# Antibody replacements at the ribonuclease P protein interface

The target was the ribonuclease P protein component from Bacteroidota: MERPLSAVPDQQFPKRERLTSKKKIEELFKKGSSVYLYPFRLQYLPGPPADDARPEVLFSVSKRYFKRAVDRNLIRRRLREAYRTSRAELLGGVPPAKLPACVAFVYTAKEPLAFDLLKKKLILVWQRMLLQEEPPKSSSK

The starting antibody Fv, numbered sequentially along each chain, was: VH: EVQLQQSGAELVRPGASVKLSCTASGFSITNAEIHWVKQRPEQGLEWIGRIEPRNDRKRYAPKFQDKATITADTSSNTAYLQLSSLTSEDTAVYYCTRIDRFDPPGFDYWGQGTTLTVSS VL: DIQMTQTTSSLSASLGDRVTISCRASQDIDIMLNWYQQKPDGTVKLLIYYAKDLESGVPSRFSGSGSGTDYSLTISNLEQEDIATYFCQQSFSLSWTFGGGTKLEIK

Co-folded model of the target and the binder:
């Protein structure tokens, strides 16, 4: 059973799912894998996530294209909202072993996108990440 | 300052294997993906595959899955392309190129290319 | 695999002309398209990413456009240094592919 009969899909973005550890963020960008779909680069570490199976997530907007902090904060806010409202779809039906431990959504476009398009692209790049994910192999070609 | 220096031309016989090298300067390959591209005379470019040297994860185009092996040595800042069971179809110029992990996906710097000739 | 088609393999134009090079994808690639310039000596340079965004240091006479399956590179005010072969490339799928190239010559 996914939820109680009266419930809507879970759309919270609780503090536990926010990637804030400086050490973990460094590890993510130092050792993580990348996948691309406009307007995103996803940087991620393979999973599984810590206990209770939710990835830690961070949203990054480049100073290269958005010089003013207010503009970057607006985009981050839209990204957080897009993730929050999509989370049930992103995690639903995915075994914890296939989920990443942590993910950064790096926004690489020069312009802000409309929310509905941004949300659609966020779902697609996440799905691409899941398709790319496989266990590291020391003997793989 | 960013450069990718490739090993010299190779002349090899059919059935042999060859290992081509690509040494980076001006950046650490751990901050990039290293990709390999094939160009035959009068033909287009073909993507072979890539490596993420920081975590040793690889991906190959289906055509090259059983032909190519991409590796990297982060201590020497060098990536390698090994081609096995060579045939005349493998005669080409091979480029290494990179994607900076902080930029949108585009091959912003290319090596000078290595000419491989497979001749009996 | 996504096939990338540049139907014009060779193109002649005069200095100062506006030139447009076409690229078609076999399916929607969602503007995940790059343009490259390969000089006669083999040197390759990234011109355009995300279909329309100029790479740093590329002259503003280069521009890109398109969406879905149809894309183009435009060179305005053609200069001698623009003699090269131009390739499109999709980065949408997990297996990246290039167009066959368009060789540009100056009359």
């Amino acid at each position: 059973m996914e939820r109680p009969l009266s419930a809507v899909p879970d759309q919270q973005f609780p503090k536990r799912e926010r990637l804030t550890s400086k050490k973990k963020i460094e590890e993510l960008f130092k050792k993580g894998s990348s996948v691309y779909l406009y307007p995103f680069r996803l940087q991620y570490l393979p999973g599984p996530p810590a206990d209770d199976a939710r990835p830690e997530v961070l949203f990054s907007v480049s100073k290269r294209y958005f010089k003013r902090a207010v503009d970057r904060n607006l985009i981050r806010r839209r990204l957080r909202e897009a993730y929050r409202t999509s989370r049930a779809e992103l995690l639903g039906g995915v075994p914890p072993a296939k989920l990443p431990a942590c993910v950064a959504f790096v926004y690489t476009a020069k312009e802000p996108l409309a929310f509905d398009l941004l949300k659609k692209k966020l779902i697609l790049v996440w799905q691409r990440m899941l398709l790319q994910e496989e266990p590291p192999k020391s003997s793989s070609k | 300052e960013v450069q990718l220096q490739q090993s010299g031309a190779e002349l090899v016989r059919p059935g042999a294997s060859v290992k081509l090298s690509c040494t980076a300067s001006g950046f650490s390959i751990t901050n990039a993906e290293i990709h390999w591209v094939k160009q035959r005379p009068e033909q287009g470019l073909e993507w072979i595959g890539r490596i993420e040297p920081r975590n040793d994860r690889k991906r190959y185009a289906p055509k090259f899955q059983d032909k190519a092996t991409i590796t990297a040595d982060t201590s020497s800042n060098t990536a390698y392309l090994q081609l096995s069971s060579l045939t005349s179809e493998d005669t080409a110029v091979y480029y290494c190129t990179r994607i900076d992990r902080f930029d949108p996906p585009g091959f912003d710097y290319w090596g000078q290319g290595t000419t491989l000739t497979v001749s009996s | 695999d996504i096939q990338m088609t540049q139907t014009t393999s060779s193109l002649s134009a005069s200095l100062g002309d506006r030139v447009t090079i076409s690229c078609r994808a076999s399916q929607d690639i969602d503007i995940m398209l790059n343009w490259y310039q390969q000089k006669p000596d083999g040197t390759v340079k990234l011109l355009i990413y995300y279909a329309k965004d100029l790479e740093s240091g590329v002259p503003s006479r280069f521009s890109g456009s398109g969406s879905g399956t149809d894309y183009s590179l435009t060179i305005s005010n053609l200069e001698q240094e623009d003699i090269a072969t131009y390739f499109c490339q999709q980065s949408f799928s997990l297996s990246w592919t290039f167009g066959g190239g368009t060789k540009l010559e100056i009359k």

All structures and changes in binding were predictions, not measurements.

## Mutant 1

Heavy-chain p.Arg54Lys and p.Arg101Tyr with light-chain p.Met32Glu looked, in prediction, like a worse binder than the parent sequence, which was kept. In CDR-H2, Lys54 traded a hydrogen bond to target Ser34 for one to the Phe29 backbone. In CDR-H3, Tyr101 lost contact with target Phe29, while Glu32 in CDR-L1 left target Tyr36. Losing these aromatic contacts may have been costly.

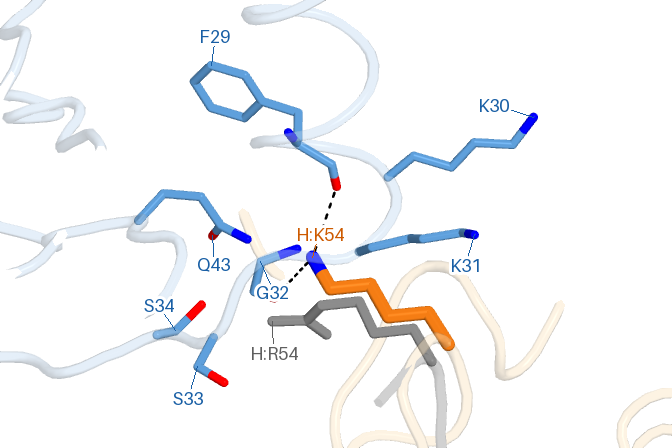
Heavy-chain p.Arg54Lys (old side chain gray, new orange) beside target Phe29, Lys30 and Ser34 (blue). These views use one predicted model apiece and draw its polar contacts as dashes; only those that persist from model to model count as bonds in the text.

## Mutant 2

After heavy-chain p.Asn31Asp and p.Asp103Gly, predicted affinity stayed level, and neither was adopted. Position 31 in CDR-H1 made no lasting contact in either form. Glycine removed the CDR-H3 salt bridge to target Arg64, suggesting that this bridge was dispensable.

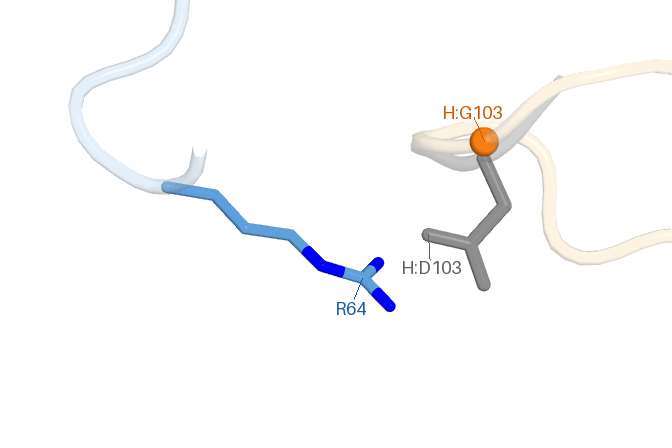
Heavy-chain p.Asp103Gly beside target Arg64.

## Mutant 3

With light-chain p.Tyr49Phe and p.Leu94Glu, the modelled antibody engaged the target more strongly, and it became the parent sequence. Without its hydroxyl, framework residue 49 exchanged a hydrogen bond to target Tyr65 for packing against Tyr65 and Lys110. In CDR-L3, Glu94 hydrogen-bonded to target Gln132, a polar side chain that leucine had only grazed. Either replacement could have contributed.

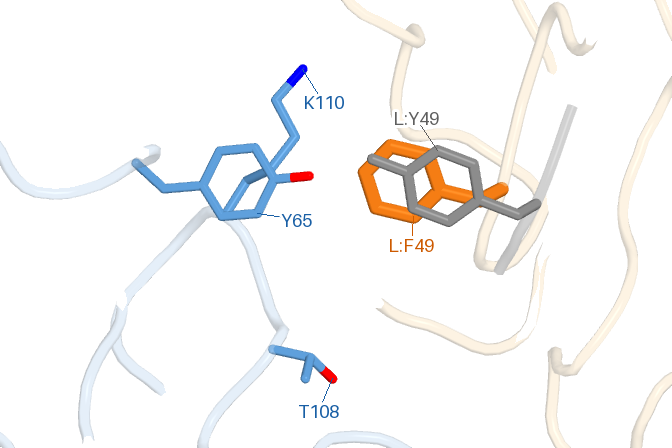
Light-chain p.Tyr49Phe beside target Tyr65 and Lys110.

## Mutant 4

By the model's reckoning, heavy-chain p.Arg50Phe and p.Ile99Asp with light-chain p.Phe92Thr made a far weaker binder, which was discarded. No reliable complex emerged, so the new contacts were unknown. Phe92 had rested against target Leu37, a contact that the smaller threonine might not preserve. Arg50 and Ile99 had only skirted target Tyr36, but their altered charges could have disturbed the binding loops.

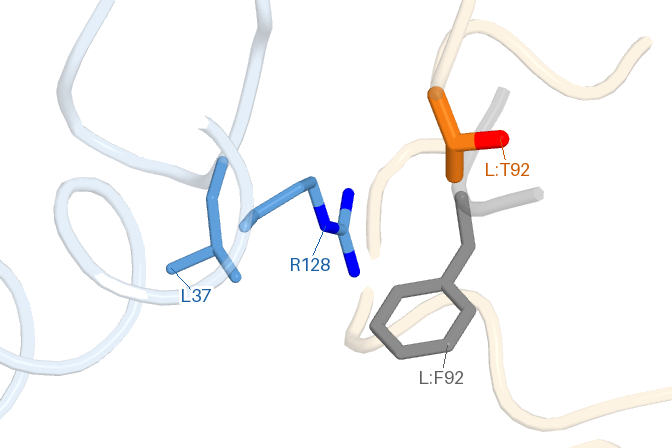
Light-chain p.Phe92Thr beside target Leu37 and Arg128.

## Mutant 5

Per the model, heavy-chain p.Arg101Phe with light-chain p.Phe49Tyr moved binding neither up nor down, and the parent sequence stood. Phe101 gave up a hydrogen bond to the target Phe29 backbone but lay against Phe29, Arg41 and Gln43. The restored Tyr49 only brushed target Tyr65 and Lys110. Opposing effects may have cancelled.

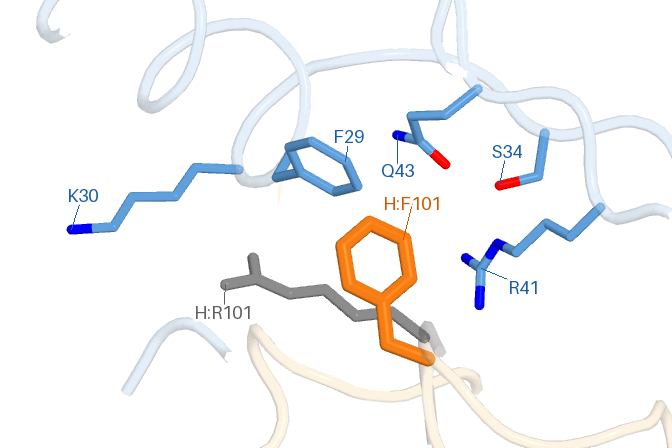
Heavy-chain p.Arg101Phe among target Phe29, Arg41 and Gln43.

## Mutant 6

Heavy-chain p.Arg59Glu and p.Asp103Trp with light-chain p.Lys52Asn looked like a far worse binder in the model and were dropped. The antibody could not be placed with confidence. Tryptophan may have crowded the spot where Asp103 had paired with target Arg64. Alternatively, Glu59 in CDR-H2 may have been repelled by nearby target Glu134. Lys52 had been peripheral.

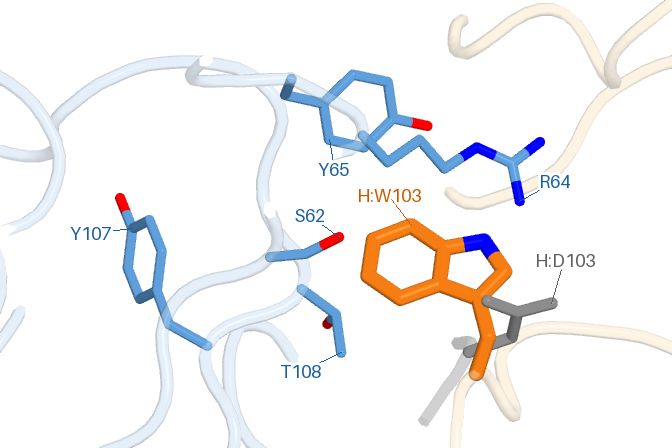
Heavy-chain p.Asp103Trp beside target Arg64 and Tyr65.

## Mutant 7

After heavy-chain p.Asn55Gln, p.Arg57Glu and p.Pro104Val, predicted affinity fell sharply, and none was kept. The binding mode was uncertain. In CDR-H2, Asn55 had hydrogen-bonded to the backbone of target Lys31 and Gly32, and Arg57 to Ser33; altered reach and charge could have broken these bonds. Valine also removed the rigid CDR-H3 proline lying against target Thr108.

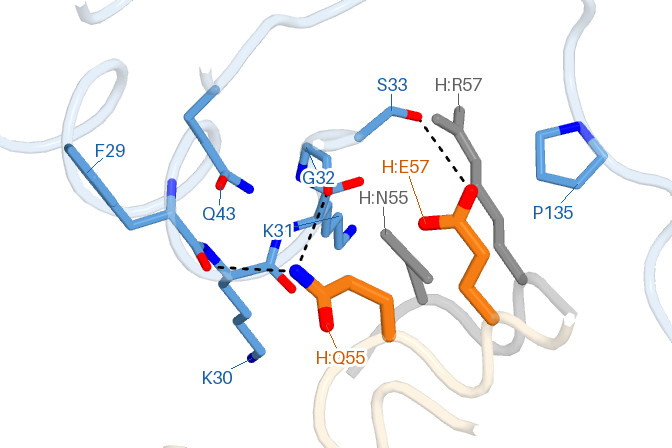
Heavy-chain p.Asn55Gln and p.Arg57Glu beside target Lys31, Gly32 and Ser33.

## Mutant 8

With light-chain p.Asp30Ser, p.Phe49Tyr and p.Glu94Pro, the antibody was predicted to engage far less strongly and was set aside. No dependable structure resulted. Serine could not reproduce the salt bridge from Asp30 in CDR-L1 to target Lys121, and proline lacked the group that had bonded to target Gln132. Tyr49, tolerated earlier, was a less likely cause.

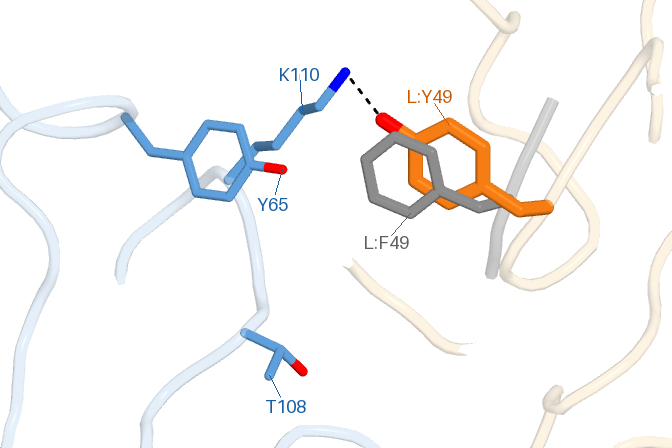
Light-chain p.Phe49Tyr beside target Tyr65 and Lys110.

## Mutant 9

By the model's reckoning, heavy-chain p.Pro105Val with light-chain p.Asp30Pro and p.Glu94Ser gave a far weaker binder, leaving the parent sequence unchanged. The complex was too uncertain to interpret. The acids facing target Lys121 and Gln132 were again removed, now along with the proline resting on target Tyr36. Moving prolines may also have reshaped the loops.

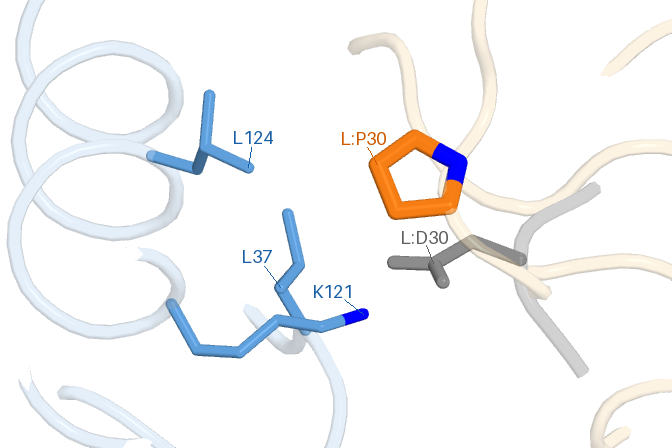
Light-chain p.Asp30Pro beside target Leu37 and Lys121.

## Mutant 10

Per the model, heavy-chain p.Phe102Ala with light-chain p.Asp53Tyr and p.Phe92Met moved binding downward, and all were rejected. Met92 preserved the contacts with target Leu37 and Arg128, and Tyr53 in CDR-L2 added hydrogen bonds to target Tyr38 and Glu111. However, Ala102 no longer reached target Phe29, and heavy-chain Arg101 also lost its packing there while approaching the like-charged target Arg41. These CDR-H3 changes plausibly outweighed the new bonds.

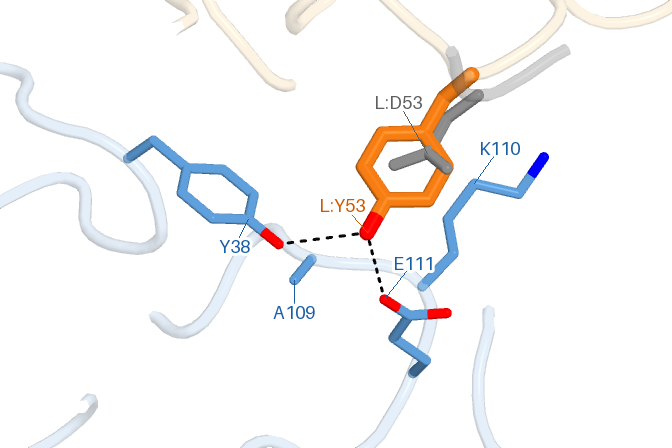
Light-chain p.Asp53Tyr beside target Tyr38, Lys110 and Glu111.

## Mutant 11

Light-chain p.Asp53Asn and p.Glu94Phe looked neither better nor worse in prediction and were not retained. Asn53 lay against target Lys110 as aspartate had. Phe94 replaced the hydrogen bond to target Gln132 with packing against Arg128 and Gln132. Neither position appeared to require a negative charge.

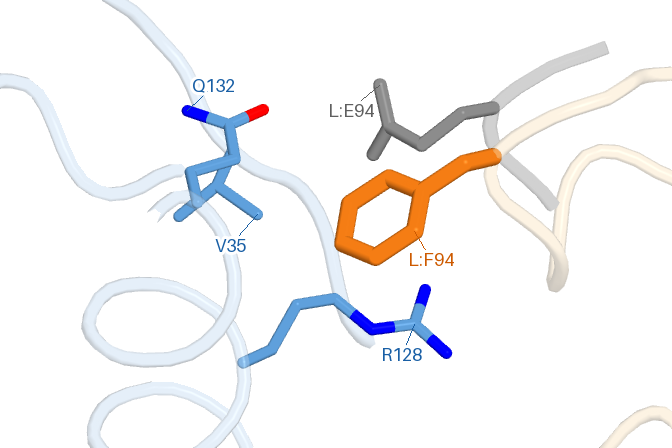
Light-chain p.Glu94Phe beside target Arg128 and Gln132.

## Mutant 12

After heavy-chain p.Arg57Lys, p.Arg101Phe and p.Gly106Met, predicted affinity rose greatly, and this mutant became the parent sequence. Lys57 kept a hydrogen bond to target Ser33 and added one to the Gly32 backbone. Phe101 again met target Phe29, Arg41 and Gln43. Met106 only grazed the target, yet heavy-chain Phe102, Asp103 and Pro104 gained packing against target Val106, Arg64 and Tyr65, respectively. Replacing a flexible glycine may have settled CDR-H3, although no replacement was tested alone.

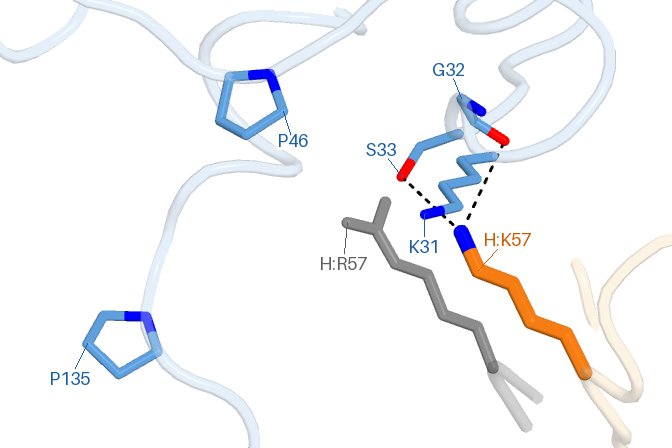
Heavy-chain p.Arg57Lys beside target Gly32 and Ser33.

## Mutant 13

With heavy-chain p.Arg54Trp and light-chain p.Tyr50Met, the modelled antibody engaged about as strongly as the parent sequence, which was kept. Trp54 stayed against target Lys30, its backbone partner shifting from target Phe29 to Gly32. Met50 in CDR-L2 lost the hydrogen bond to target Thr108 but still covered Tyr38. Packing may have mattered more than particular polar groups at both sites.

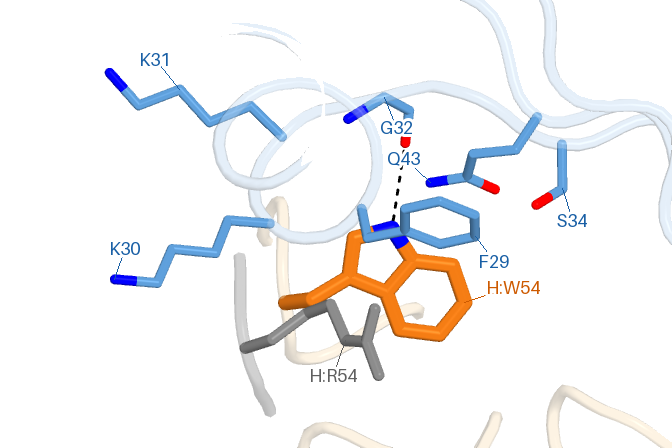
Heavy-chain p.Arg54Trp beside target Phe29, Lys30 and Gly32.

## Mutant 14

By the model's reckoning, heavy-chain p.Asp100Glu, p.Phe102His and p.Asp103Val gave about as good a binder, and the mutant was not adopted. Val103 still touched target Arg64, while the longer Glu100 took over the salt bridge, perhaps in compensation. His102 left target Phe29 but retained Val106 and made a backbone hydrogen bond to target Ser62.

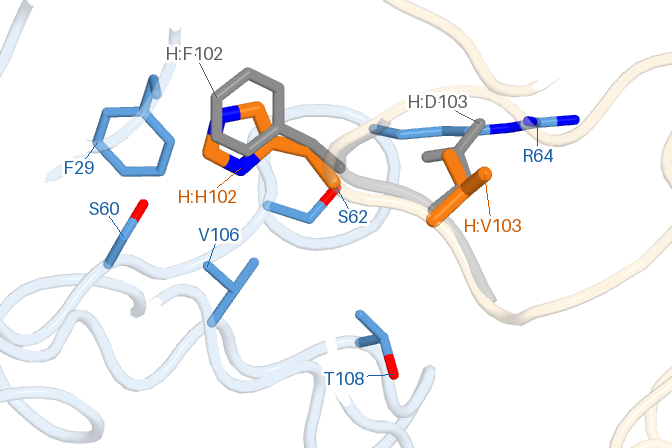
Heavy-chain p.Phe102His and p.Asp103Val beside target Phe29, Arg64 and Val106.

## Mutant 15

Per the model, heavy-chain p.Asp100Ser with light-chain p.Asp30Ile moved binding downward, so the parent sequence stood. Ser100 lost only a marginal contact with target Arg41. Ile30 exchanged the salt bridge to target Lys121 for packing against Leu37, and light-chain Met32 slipped off target Tyr38. Every mutant lacking Asp30 had fared worse, implicating that bridge without isolating it.

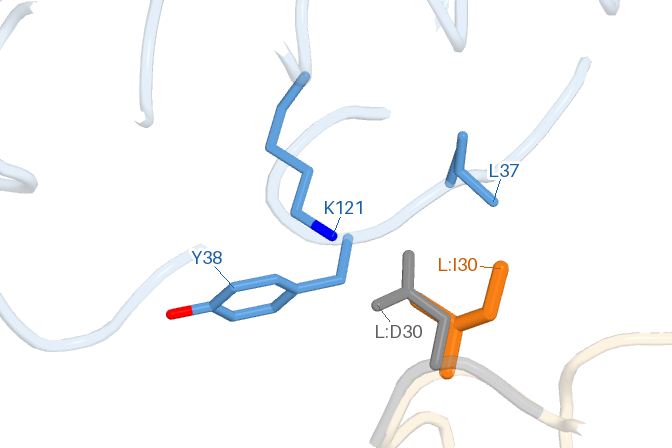
Light-chain p.Asp30Ile beside target Leu37 and Lys121.

## Mutant 16

Heavy-chain p.Lys57Arg, p.Lys58Thr and p.Asp100Glu looked like a better binder in prediction and were carried forward. The restored Arg57 hydrogen-bonded to the backbone of target Lys31 and Gly32, giving up Ser33. Position 58 remained out of steady contact, Glu100 merely brushed target Arg41, and light-chain Glu94 lost its bond to target Gln132. These contacts did not clearly explain the gain, though one fewer lysine may have suited this basic target.

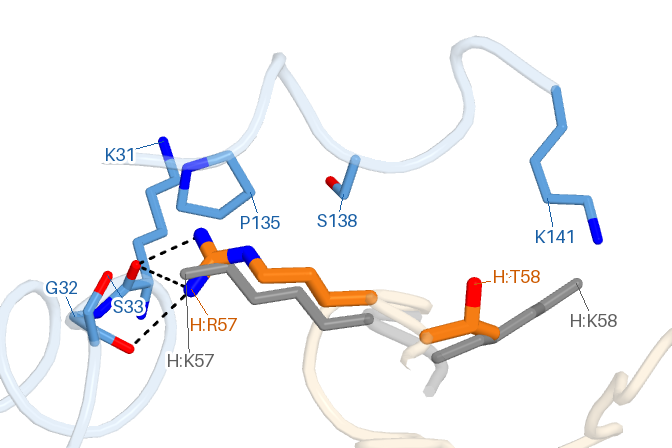
Heavy-chain p.Lys57Arg and p.Lys58Thr beside target Lys31, Gly32 and Ser33.

## Mutant 17

After heavy-chain p.Arg57Lys, p.Asp103Met and p.Pro104Tyr, predicted affinity dropped steeply, and the parent sequence was retained. Lys57 bonded to the backbone of target Lys31 but not Gly32. Met103 lay against target Arg64 and Tyr65, with Glu100 assuming the salt bridge. Tyr104 lost proline's packing against target Tyr65 and scarcely reached Thr108. Because Lys57 and uncharged residues at 103 had been tolerated before, losing the proline was the likeliest cause.

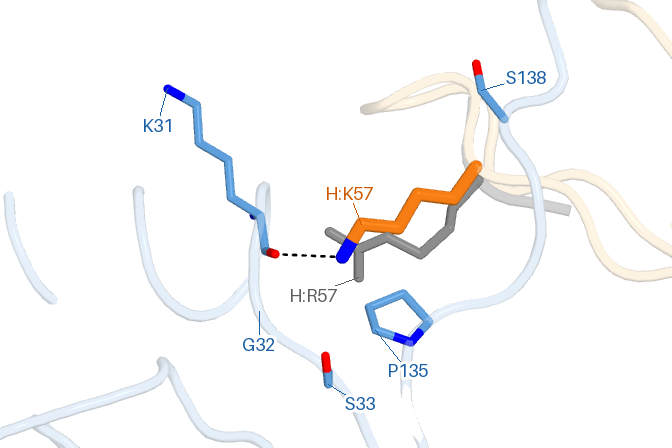
Heavy-chain p.Arg57Lys beside target Lys31 and Gly32.

## What the predictions favored

The best design was mutant 16, predicted to bind far better than the start and with a confidently modelled interface. It carried heavy-chain p.Lys58Thr, p.Asp100Glu, p.Arg101Phe and p.Gly106Met, and light-chain p.Tyr49Phe and p.Leu94Glu.

Its sequence was: VH: EVQLQQSGAELVRPGASVKLSCTASGFSITNAEIHWVKQRPEQGLEWIGRIEPRNDRTRYAPKFQDKATITADTSSNTAYLQLSSLTSEDTAVYYCTRIEFFDPPMFDYWGQGTTLTVSS VL: DIQMTQTTSSLSASLGDRVTISCRASQDIDIMLNWYQQKPDGTVKLLIFYAKDLESGVPSRFSGSGSGTDYSLTISNLEQEDIATYFCQQSFSESWTFGGGTKLEIK

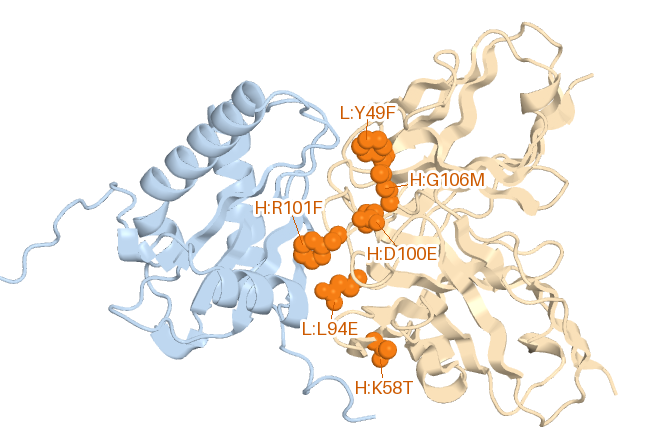
The final complex, with the target pale blue, the antibody pale orange and side chains differing from the start as orange spheres.

The predictions favored nonpolar side chains against the target's aromatic residues. Heavy-chain Phe101 and Phe102 covered target Phe29, with Met106 nearby, while Pro104 and Pro105 met target Tyr65 and Tyr36. Light-chain Ile31, Met32 and Phe92 covered target Tyr36 to Tyr38, and Phe49 met target Tyr65.

Acids faced the target's basic residues: light-chain Asp30 paired with Lys121, heavy-chain Glu33 with Arg41, and heavy-chain Asp103 and Asp108 and light-chain Glu55 with Arg64. Hydrogen-bond donors at heavy-chain 54, 55 and 57 held the target backbone from Phe29 to Gly32. Light-chain 53 and 94 tolerated varied chemistry.

The predictions argued against removing light-chain Asp30 or either heavy-chain proline at 104 and 105, shrinking heavy-chain 102 to alanine, and making heavy-chain 57 or 59 acidic. Each of these cautions rested on mutants with several replacements.